The binder covered a patch of β-strands and an adjoining loop on its target, a PaaI family thioesterase from Parabacteroides bouchesdurhonensis. On this surface, exposed hydrophobic side chains lay alongside long, positively charged ones.

The target sequence was: MKKIINPWDGLEGYMCFGCAPANPSGLHMEFYEDGDDVVAFWKPEAYYQGWLNTLHGGIQTTLMDELAGWVVMRKLQTSGVTSRLDAKFIKSISTLEPQLTVRGRIKDRKRNAIFIETEIYNSAEEVCSRADLVYFVSNPERAKEEFHFCGCKTVDE

The starting design, a 75-residue minibinder, was: GLDIFYDEDTGEYYVAFDFDDIDEMLALLDRIDGDEELSKTDVDVLPNDNGTFEAEVYFDADEAEHIIELLRRIQ

Backbone model:
């Protein structure tokens, strides 16, 4: 799989909670392309608890929402907004997990409404959470003007 | 009635549908895509700032009456 280059790198004021390296409170997600999938590997910390030693459901939702945005940017070379996210929490996730895998792909498309499915796997490769998202994409010109999106490449491009 | 709009930047005409519920908007898209002629139209869906949703169906001036009639039937 190939690492996806952050298209926002160097943008003034860029503090995305999901992916911005400069956000001291952020999740600092990094992304890879694996065929049809976008993948992130992420280590939970105690600071992301809900119940004791248990990863907060809201953080799980953020991981899946951020990953879905990166699916759109990489696969469709545009940007947009999440309109709906339906999360299912299947197996609790310990904040002591050494690493999680967040994975997602485009499931369907209806005009500029994009349907994305995502999952979180624990270190034993068990699915712990799923989300189905509806994402509204913009045309590339609007993505550039409103979201400062200028393309999404892998390291080998 | 369906109000007709004109986009001066693209030179295209369109009608807009407003929805409170995203599922009703997506159901309209399913009906549009289920019609042999309407499936060929350009359609954009947008979230509005007030939490509602809009679907815009585009057409040329010479197609307007026909496309609008089809849209009324599937509504």
């Amino acid at each position: 799989m190939k690492k996806i280059i952050n298209p926002w790198d160097g943008l003034e004021g860029y503090m995305c909670f999901g992916c911005a390296p400069a956000n001291p409170s952020g999740l600092h997600m990094e992304f890879y392309e694996d065929g049809d999938d976008v993948v992130a590997f992420w280590k939970p910390e105690a600071y992301y608890q809900g119940w004791l030693n248990t990863l907060h459901g809201g953080i799980q939702t953020t991981l899946m929402d951020e990953l879905a945005g990166w699916v759109v940017m990489r696969k469709l070379q545009t940007s947009g907004v999440t309109s709906r996210l339906d999360a299912k929490f299947i197996k609790s996730i310990s904040t002591l997990e050494p690493q999680l895998t967040v994975r997602g792909r485009i499931k369907d498309r209806k005009r500029n409404a994009i349907f994305i499915e995502t999952e979180i796997y624990n270190s034993a490769e068990e699915v712990c959470s799923r989300a189905d998202l509806v994402y509204f994409v913009s045309n590339p010109e609007r993505a550039k003007e409103e979201f400062h999106f200028c393309g999404c490449k892998t390291v080998d491009e | 009635g369906l109000d007709i709009f004109y986009d001066e930047d693209t030179g295209e005409y369109y009608v807009a549908f407003d929805f409170d519920d995203i599922d009703e908007m997506l159901a309209l898209l399913d009906r549009i895509d289920g019609d042999e002629e309407l499936s060929k139209t350009d359609v954009d869906v947008l979230p509005n700032d007030n939490g509602t949703f809009e679907a815009e169906v585009y057409f040329d001036a010479d197609e307007a009456e026909h496309i609008i009639e089809l849209l009324r039937r599937i509504q």

On the target, Phe115, Val134 and Phe136 formed the hydrophobic part of the site, with Arg84 and Lys110 also on strands and Arg111 and Asn112 in the loop. The binder's first helix laid Ile22, Met25, Leu26 and Leu29 against this surface, while its Asp23, Asp30 and Asp33 formed salt bridges to Arg84, Lys110 and Arg111, respectively. A binder loop and the third and fourth strands completed the interface.

Each round edited the best design so far, called the template. All structures and outcomes described here were computed, and none was checked by experiment.

## Round 1: Phe17 and Leu46

For valine in place of Phe17 and methionine in place of Leu46, the predicted outcome was a gain of affinity. Position 17, on the second strand, had no consistent target contact with either side chain, and position 46, on the third, only grazed target Phe136 in both designs. Binder Val45 lost its packing against target Asn112, so the contacts did not explain the gain. Both edits entered the template.

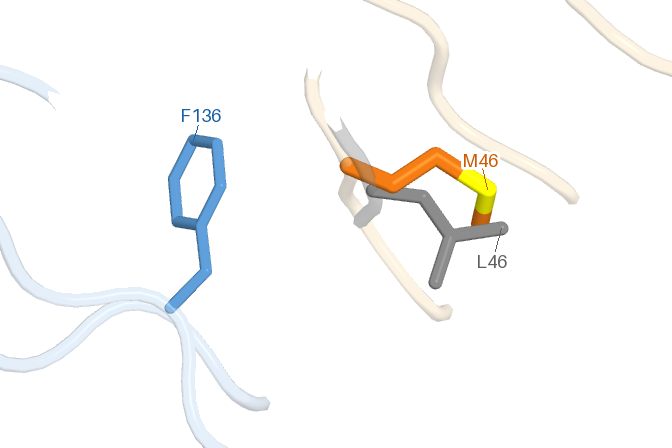
Methionine in place of Leu46 is shown near target Phe136, with the old side chain gray, the new one orange and the target residue blue. Here and below, any dashes link polar atoms that lie close in one sampled model; the text counts only contacts that most of the models share.

## Round 2: Met25 and Asp44

With arginine in place of Met25 and lysine in place of Asp44, the modelled interface became far weaker. Met25 had rested on target Phe136 and Asp44 had brushed target Asn112, but the variant could not be placed reliably. Added positive charge may have suited this basic surface poorly, although neither edit could be blamed alone. Both were discarded.

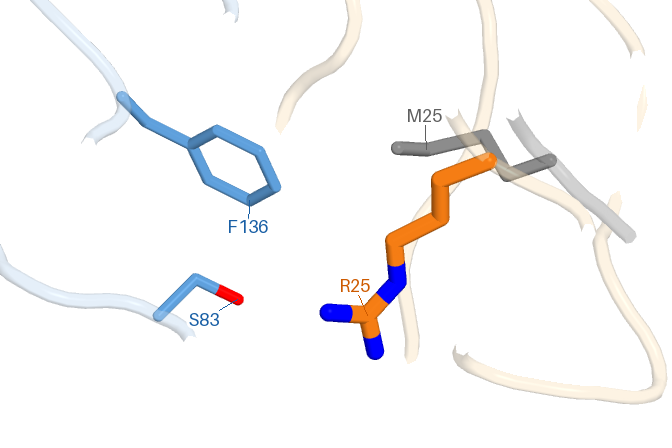
Arginine in place of Met25 is shown with target Ser83 and Phe136, the variant superimposed on the earlier pose.

## Round 3: Leu29 and Leu38

Much weaker binding was computed for methionine in place of Leu29 with isoleucine in place of Leu38, and the template stood. Leu29 had lain against target Lys110, while Leu38, in the binder loop, had lightly touched target Arg111. No dependable binding mode remained. Because both edits preserved hydrophobic character, side-chain shape probably mattered at one or both positions.

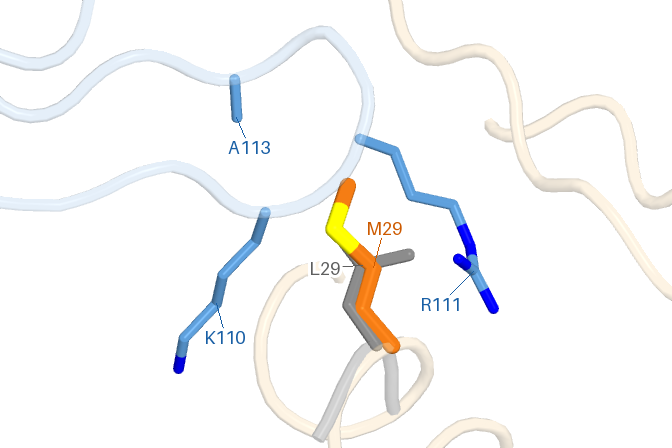
Methionine in place of Leu29 is shown with target Lys110, Arg111 and Ala113.

## Round 4: Met25 and Leu26

Given leucine in place of Met25 and asparagine in place of Leu26, binding was expected to be greatly diminished. The original helix residues had covered target Phe136 and Phe115, respectively, whereas the variant's position was uncertain. A small polar amide would be a poor substitute for leucine against an aromatic ring, though the edit at 25 may also have contributed. Neither was kept.

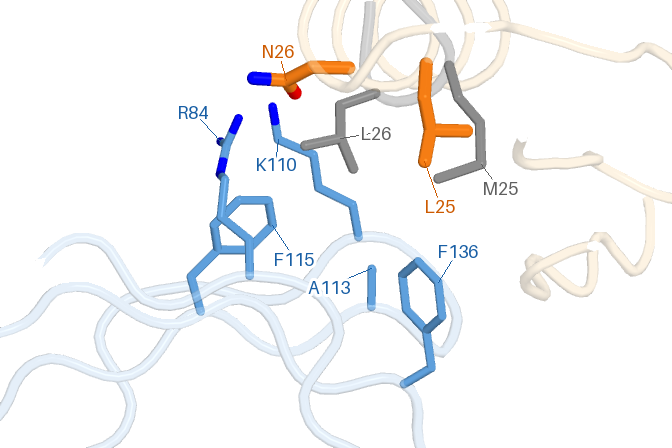
Leucine in place of Met25 and asparagine in place of Leu26 are shown with target Arg84, Lys110, Ala113, Phe115 and Phe136.

## Round 5: Asp44

Phenylalanine in place of Asp44 brought a predicted gain of affinity. The aspartate, on the third strand, had scarcely reached target Asn112, whereas the ring packed against it. A broad, uncharged face can lie along an asparagine side chain, and this added contact plausibly accounted for the gain. Phe44 was carried forward.

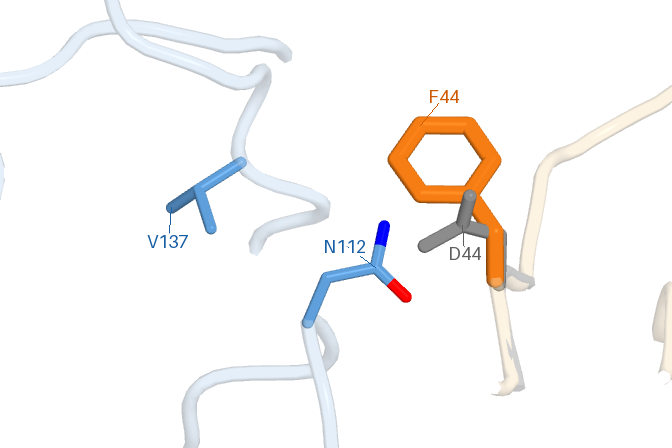
Phenylalanine in place of Asp44 is shown with target Asn112 and Val137.

## Round 6: Lys40

With proline in place of Lys40, the interface was predicted to weaken. The lysine had made no lasting target contact, and the proline only skimmed target Arg111. However, binder Ser39 and Thr41 lost their backbone hydrogen bonds to that arginine, and new packing against it by binder Leu29 did not compensate. Proline restricts the backbone and probably reshaped the loop. The template kept Lys40.

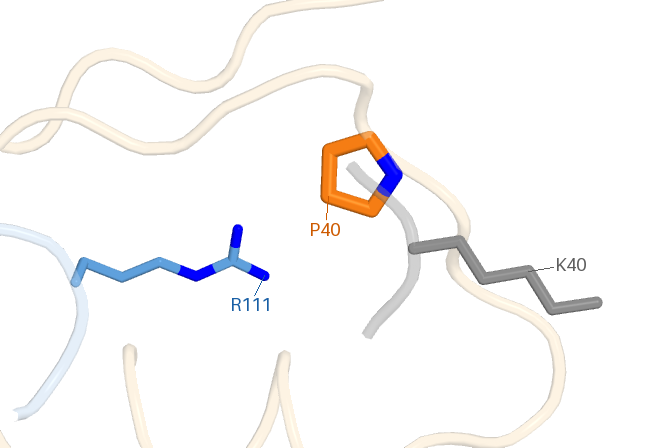
Proline in place of Lys40 is shown with target Arg111, the old binder superimposed on the new pose.

## Round 7: Leu26 and Leu29

Computed binding was far weaker for isoleucine in place of Leu26 with glycine in place of Leu29. The leucines had met target Phe115 and Lys110, respectively, and without them no convincing complex emerged. Glycine removes the side chain, and both replacements favor helices less than leucine does, so packing or helix stability may have suffered. The pair was dropped.

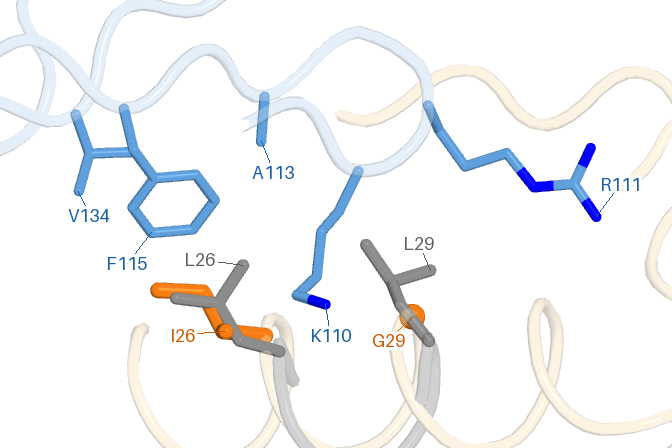
Isoleucine in place of Leu26 and glycine in place of Leu29 are shown with target Lys110, Arg111, Ala113, Phe115 and Val134.

## Round 8: Gly34

Given alanine in place of Gly34, expected binding was essentially unaltered. Neither residue engaged the target from this position in the first helix. Alanine generally stabilizes helices, but no benefit was apparent, and Gly34 stayed.

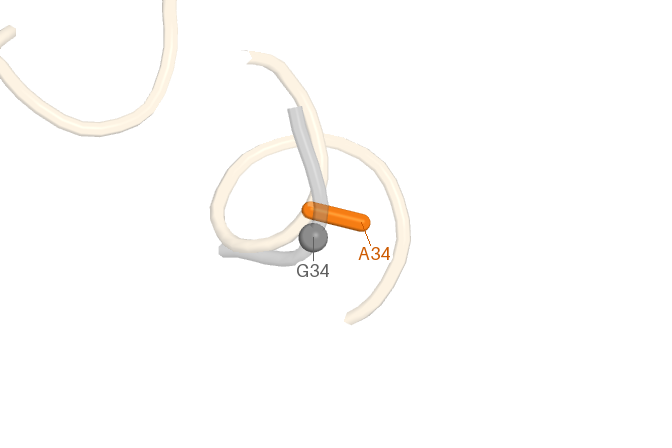
Alanine in place of Gly34 is shown, with no target residue near enough to draw.

## Round 9: Asp18

For threonine in place of Asp18, the prediction was little change in affinity. This second-strand position had no regular target contact before or after, which probably made its charge unimportant. The template retained Asp18.

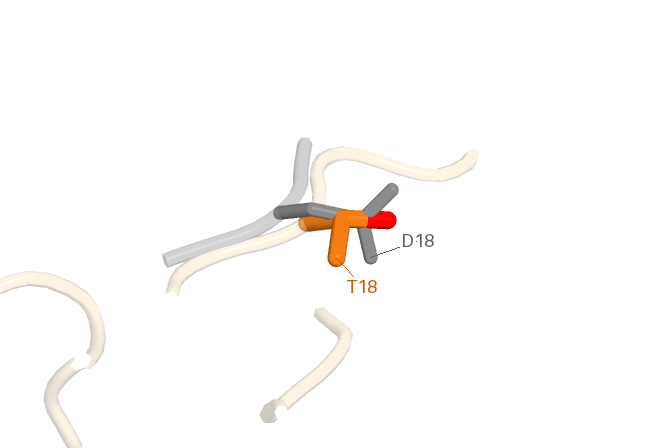
Threonine in place of Asp18 is shown, with the target too distant to appear.

## Round 10: Leu38

With phenylalanine in place of Leu38, the modelled interface became weaker. In this template, Leu38 made a backbone hydrogen bond to target Arg111, and phenylalanine left only a glancing contact. The bulkier ring may have displaced the loop backbone. The edit was set aside.

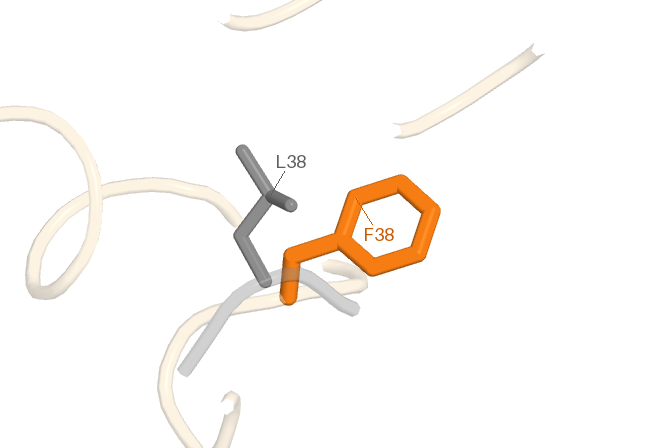
Phenylalanine in place of Leu38 is shown, with no target residue within drawing range.

## Round 11: Met46

About the same binding was computed for leucine in place of Met46, which restored the starting residue. Both side chains only grazed target Phe136. This suggested that the gain in round 1 had come from Val17, perhaps through the binder's own packing, although Phe44 had since been added. Met46 remained in the template.

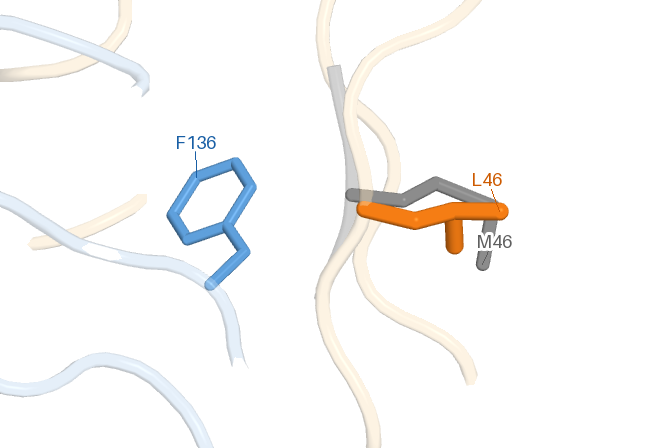
Leucine in place of Met46 is shown with target Phe136.

## Round 12: Ile32

Given glutamine in place of Ile32, binding was expected to be sharply diminished. Ile32, in the first helix, had been only marginally in contact with target Arg111, yet the variant had no reliable placement. So slight a contact did not explain the loss, and the isoleucine may instead have supported the binder's fold. It was retained.

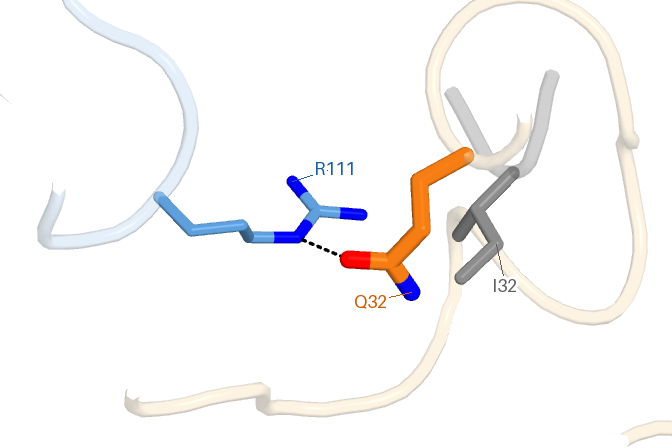
Glutamine in place of Ile32 is shown with target Arg111.

## Round 13: Pro47

Glycine in place of Pro47 gave a predicted gain of affinity and joined the template. The proline, on the third strand, had packed against target Phe136, which glycine hardly reached. Reduced contact did not account for the improvement, but a freer backbone may have let the strand settle more favorably.

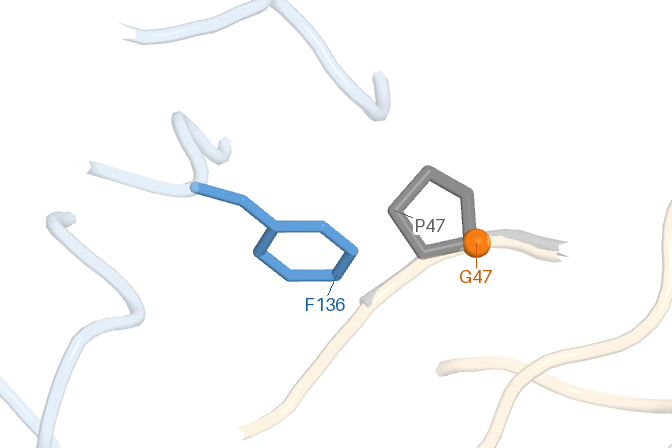
Glycine in place of Pro47 is shown with target Phe136.

## Round 14: Phe53

With arginine in place of Phe53, the predicted interface became much weaker. The fourth-strand ring had rested on target Phe136, whereas arginine found no stable partner on the target. Binder Val43 and Val45 also lost their packing against target Arg111 and Phe136, respectively.

Elsewhere, binder Thr10 met target Arg142, binder Glu12 hydrogen-bonded to target Asn139, and binder Asp7 approached the like charge of target Glu146. These changes suggested that the binder had shifted once a charge disrupted its hydrophobic cluster. Phe53 was kept.

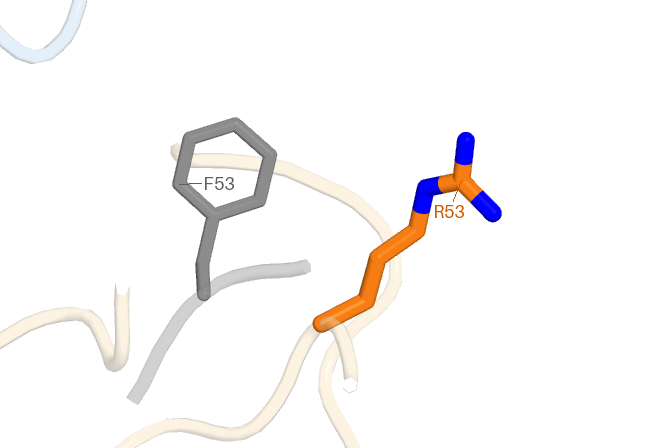
Arginine in place of Phe53 is shown with the old binder superimposed on the new pose and no target residue near enough to draw.

## Round 15: Ile22 and Leu38

Weaker binding was computed for glutamine in place of Ile22 with isoleucine in place of Leu38. From the first helix, Ile22 had contacted target Arg84, Val134 and Phe136. Glutamine kept only the Arg84 packing but added hydrogen bonds to target Ser83 and Arg84. In the binder loop, position 38 lost its faint contact with target Arg111 and Ser39 lost its backbone hydrogen bond to it, while binder Leu29 gained packing there. Neither edit was adopted.

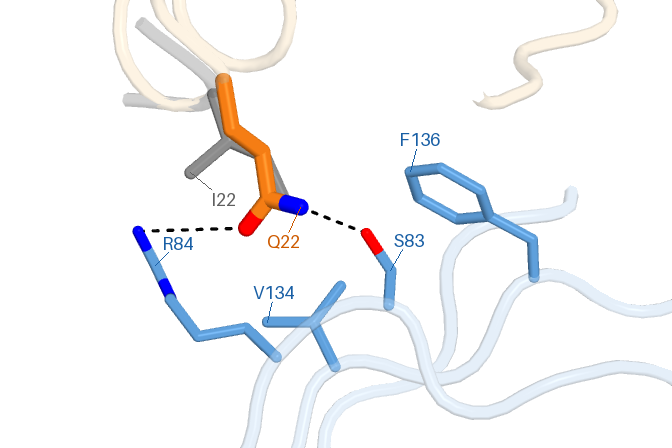
Glutamine in place of Ile22 is shown with target Ser83, Arg84, Val134 and Phe136.

## Round 16: Ile22

Given only glutamine in place of Ile22, expected binding was about unaltered, and the template stood. Glutamine gave up target Phe136, but packed against target Arg84 and Val134 and hydrogen-bonded to Ser83 and Arg84. Polar contacts apparently offset the lost hydrophobic one. The comparison implicated Ile38 in the preceding round's loss.

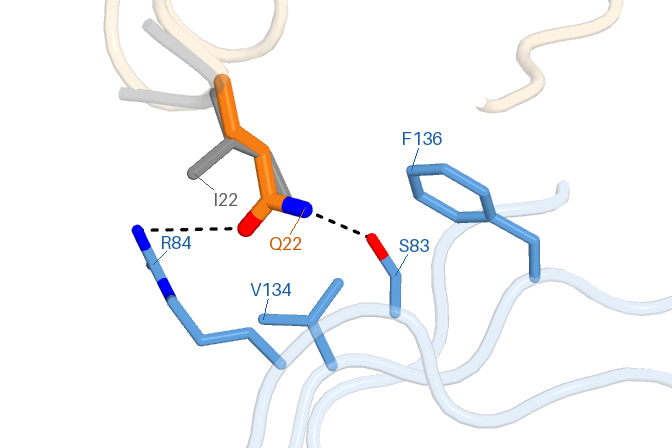
The single edit, glutamine in place of Ile22, is shown with target Ser83, Arg84, Val134 and Phe136.

## Round 17: Ile22 and Arg73

For glutamine in place of both Ile22 and Arg73, no appreciable change in affinity was predicted. Gln22 again lay against target Arg84 and Val134, this time hydrogen-bonding only to target Ser83. Position 73, in the second helix, made no sustained target contact with either residue. Neither edit was carried forward.

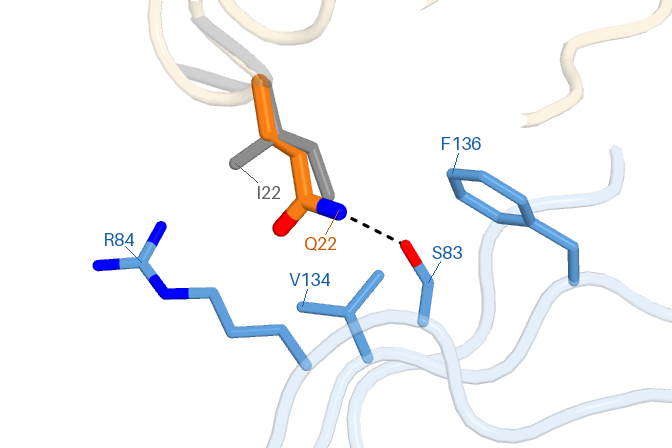
Glutamine in place of Ile22 is shown in this variant with target Ser83, Arg84, Val134 and Phe136.

## The final design and the target's preferences

The best design overall was the template from round 13: GLDIFYDEDTGEYYVAVDFDDIDEMLALLDRIDGDEELSKTDVFVMGNDNGTFEAEVYFDADEAEHIIELLRRIQ

It carried valine in place of Phe17, phenylalanine in place of Asp44, methionine in place of Leu46 and glycine in place of Pro47. Its interface was modelled with confidence, and its predicted binding was far better than that of the starting design.

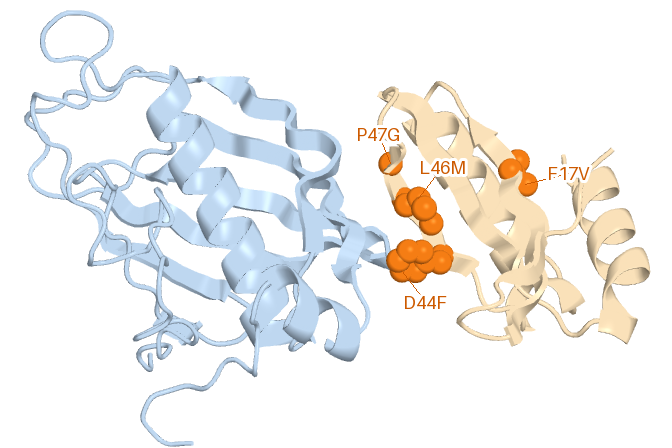
The final complex is shown with the target pale blue, the binder pale orange and the side chains that differ from the start as orange spheres.

The predictions favored hydrophobic cover for the target's aromatic residues, with binder Ile22, Met25, Val45 and especially Phe53 around Phe136, and Leu26 on Phe115. Position 22, within reach of polar partners, also tolerated glutamine. Binder Leu29 and Val43 lay along target Lys110 and Arg111, and aspartates at 23, 30 and 33 paired with the basic residues, although these aspartates were never varied. On the third strand, the predictions preferred an aromatic ring at 44 against target Asn112, and glycine over proline at 47.

They also favored preserving the backbone hydrogen bonds from binder Ser39 and Thr41 to target Arg111, which argued for keeping leucine at 38 and avoiding proline at 40. Arginine at 53 and glutamine at 32 were strongly disfavored, as was every paired edit that altered the binder's Met25, Leu26 or Leu29.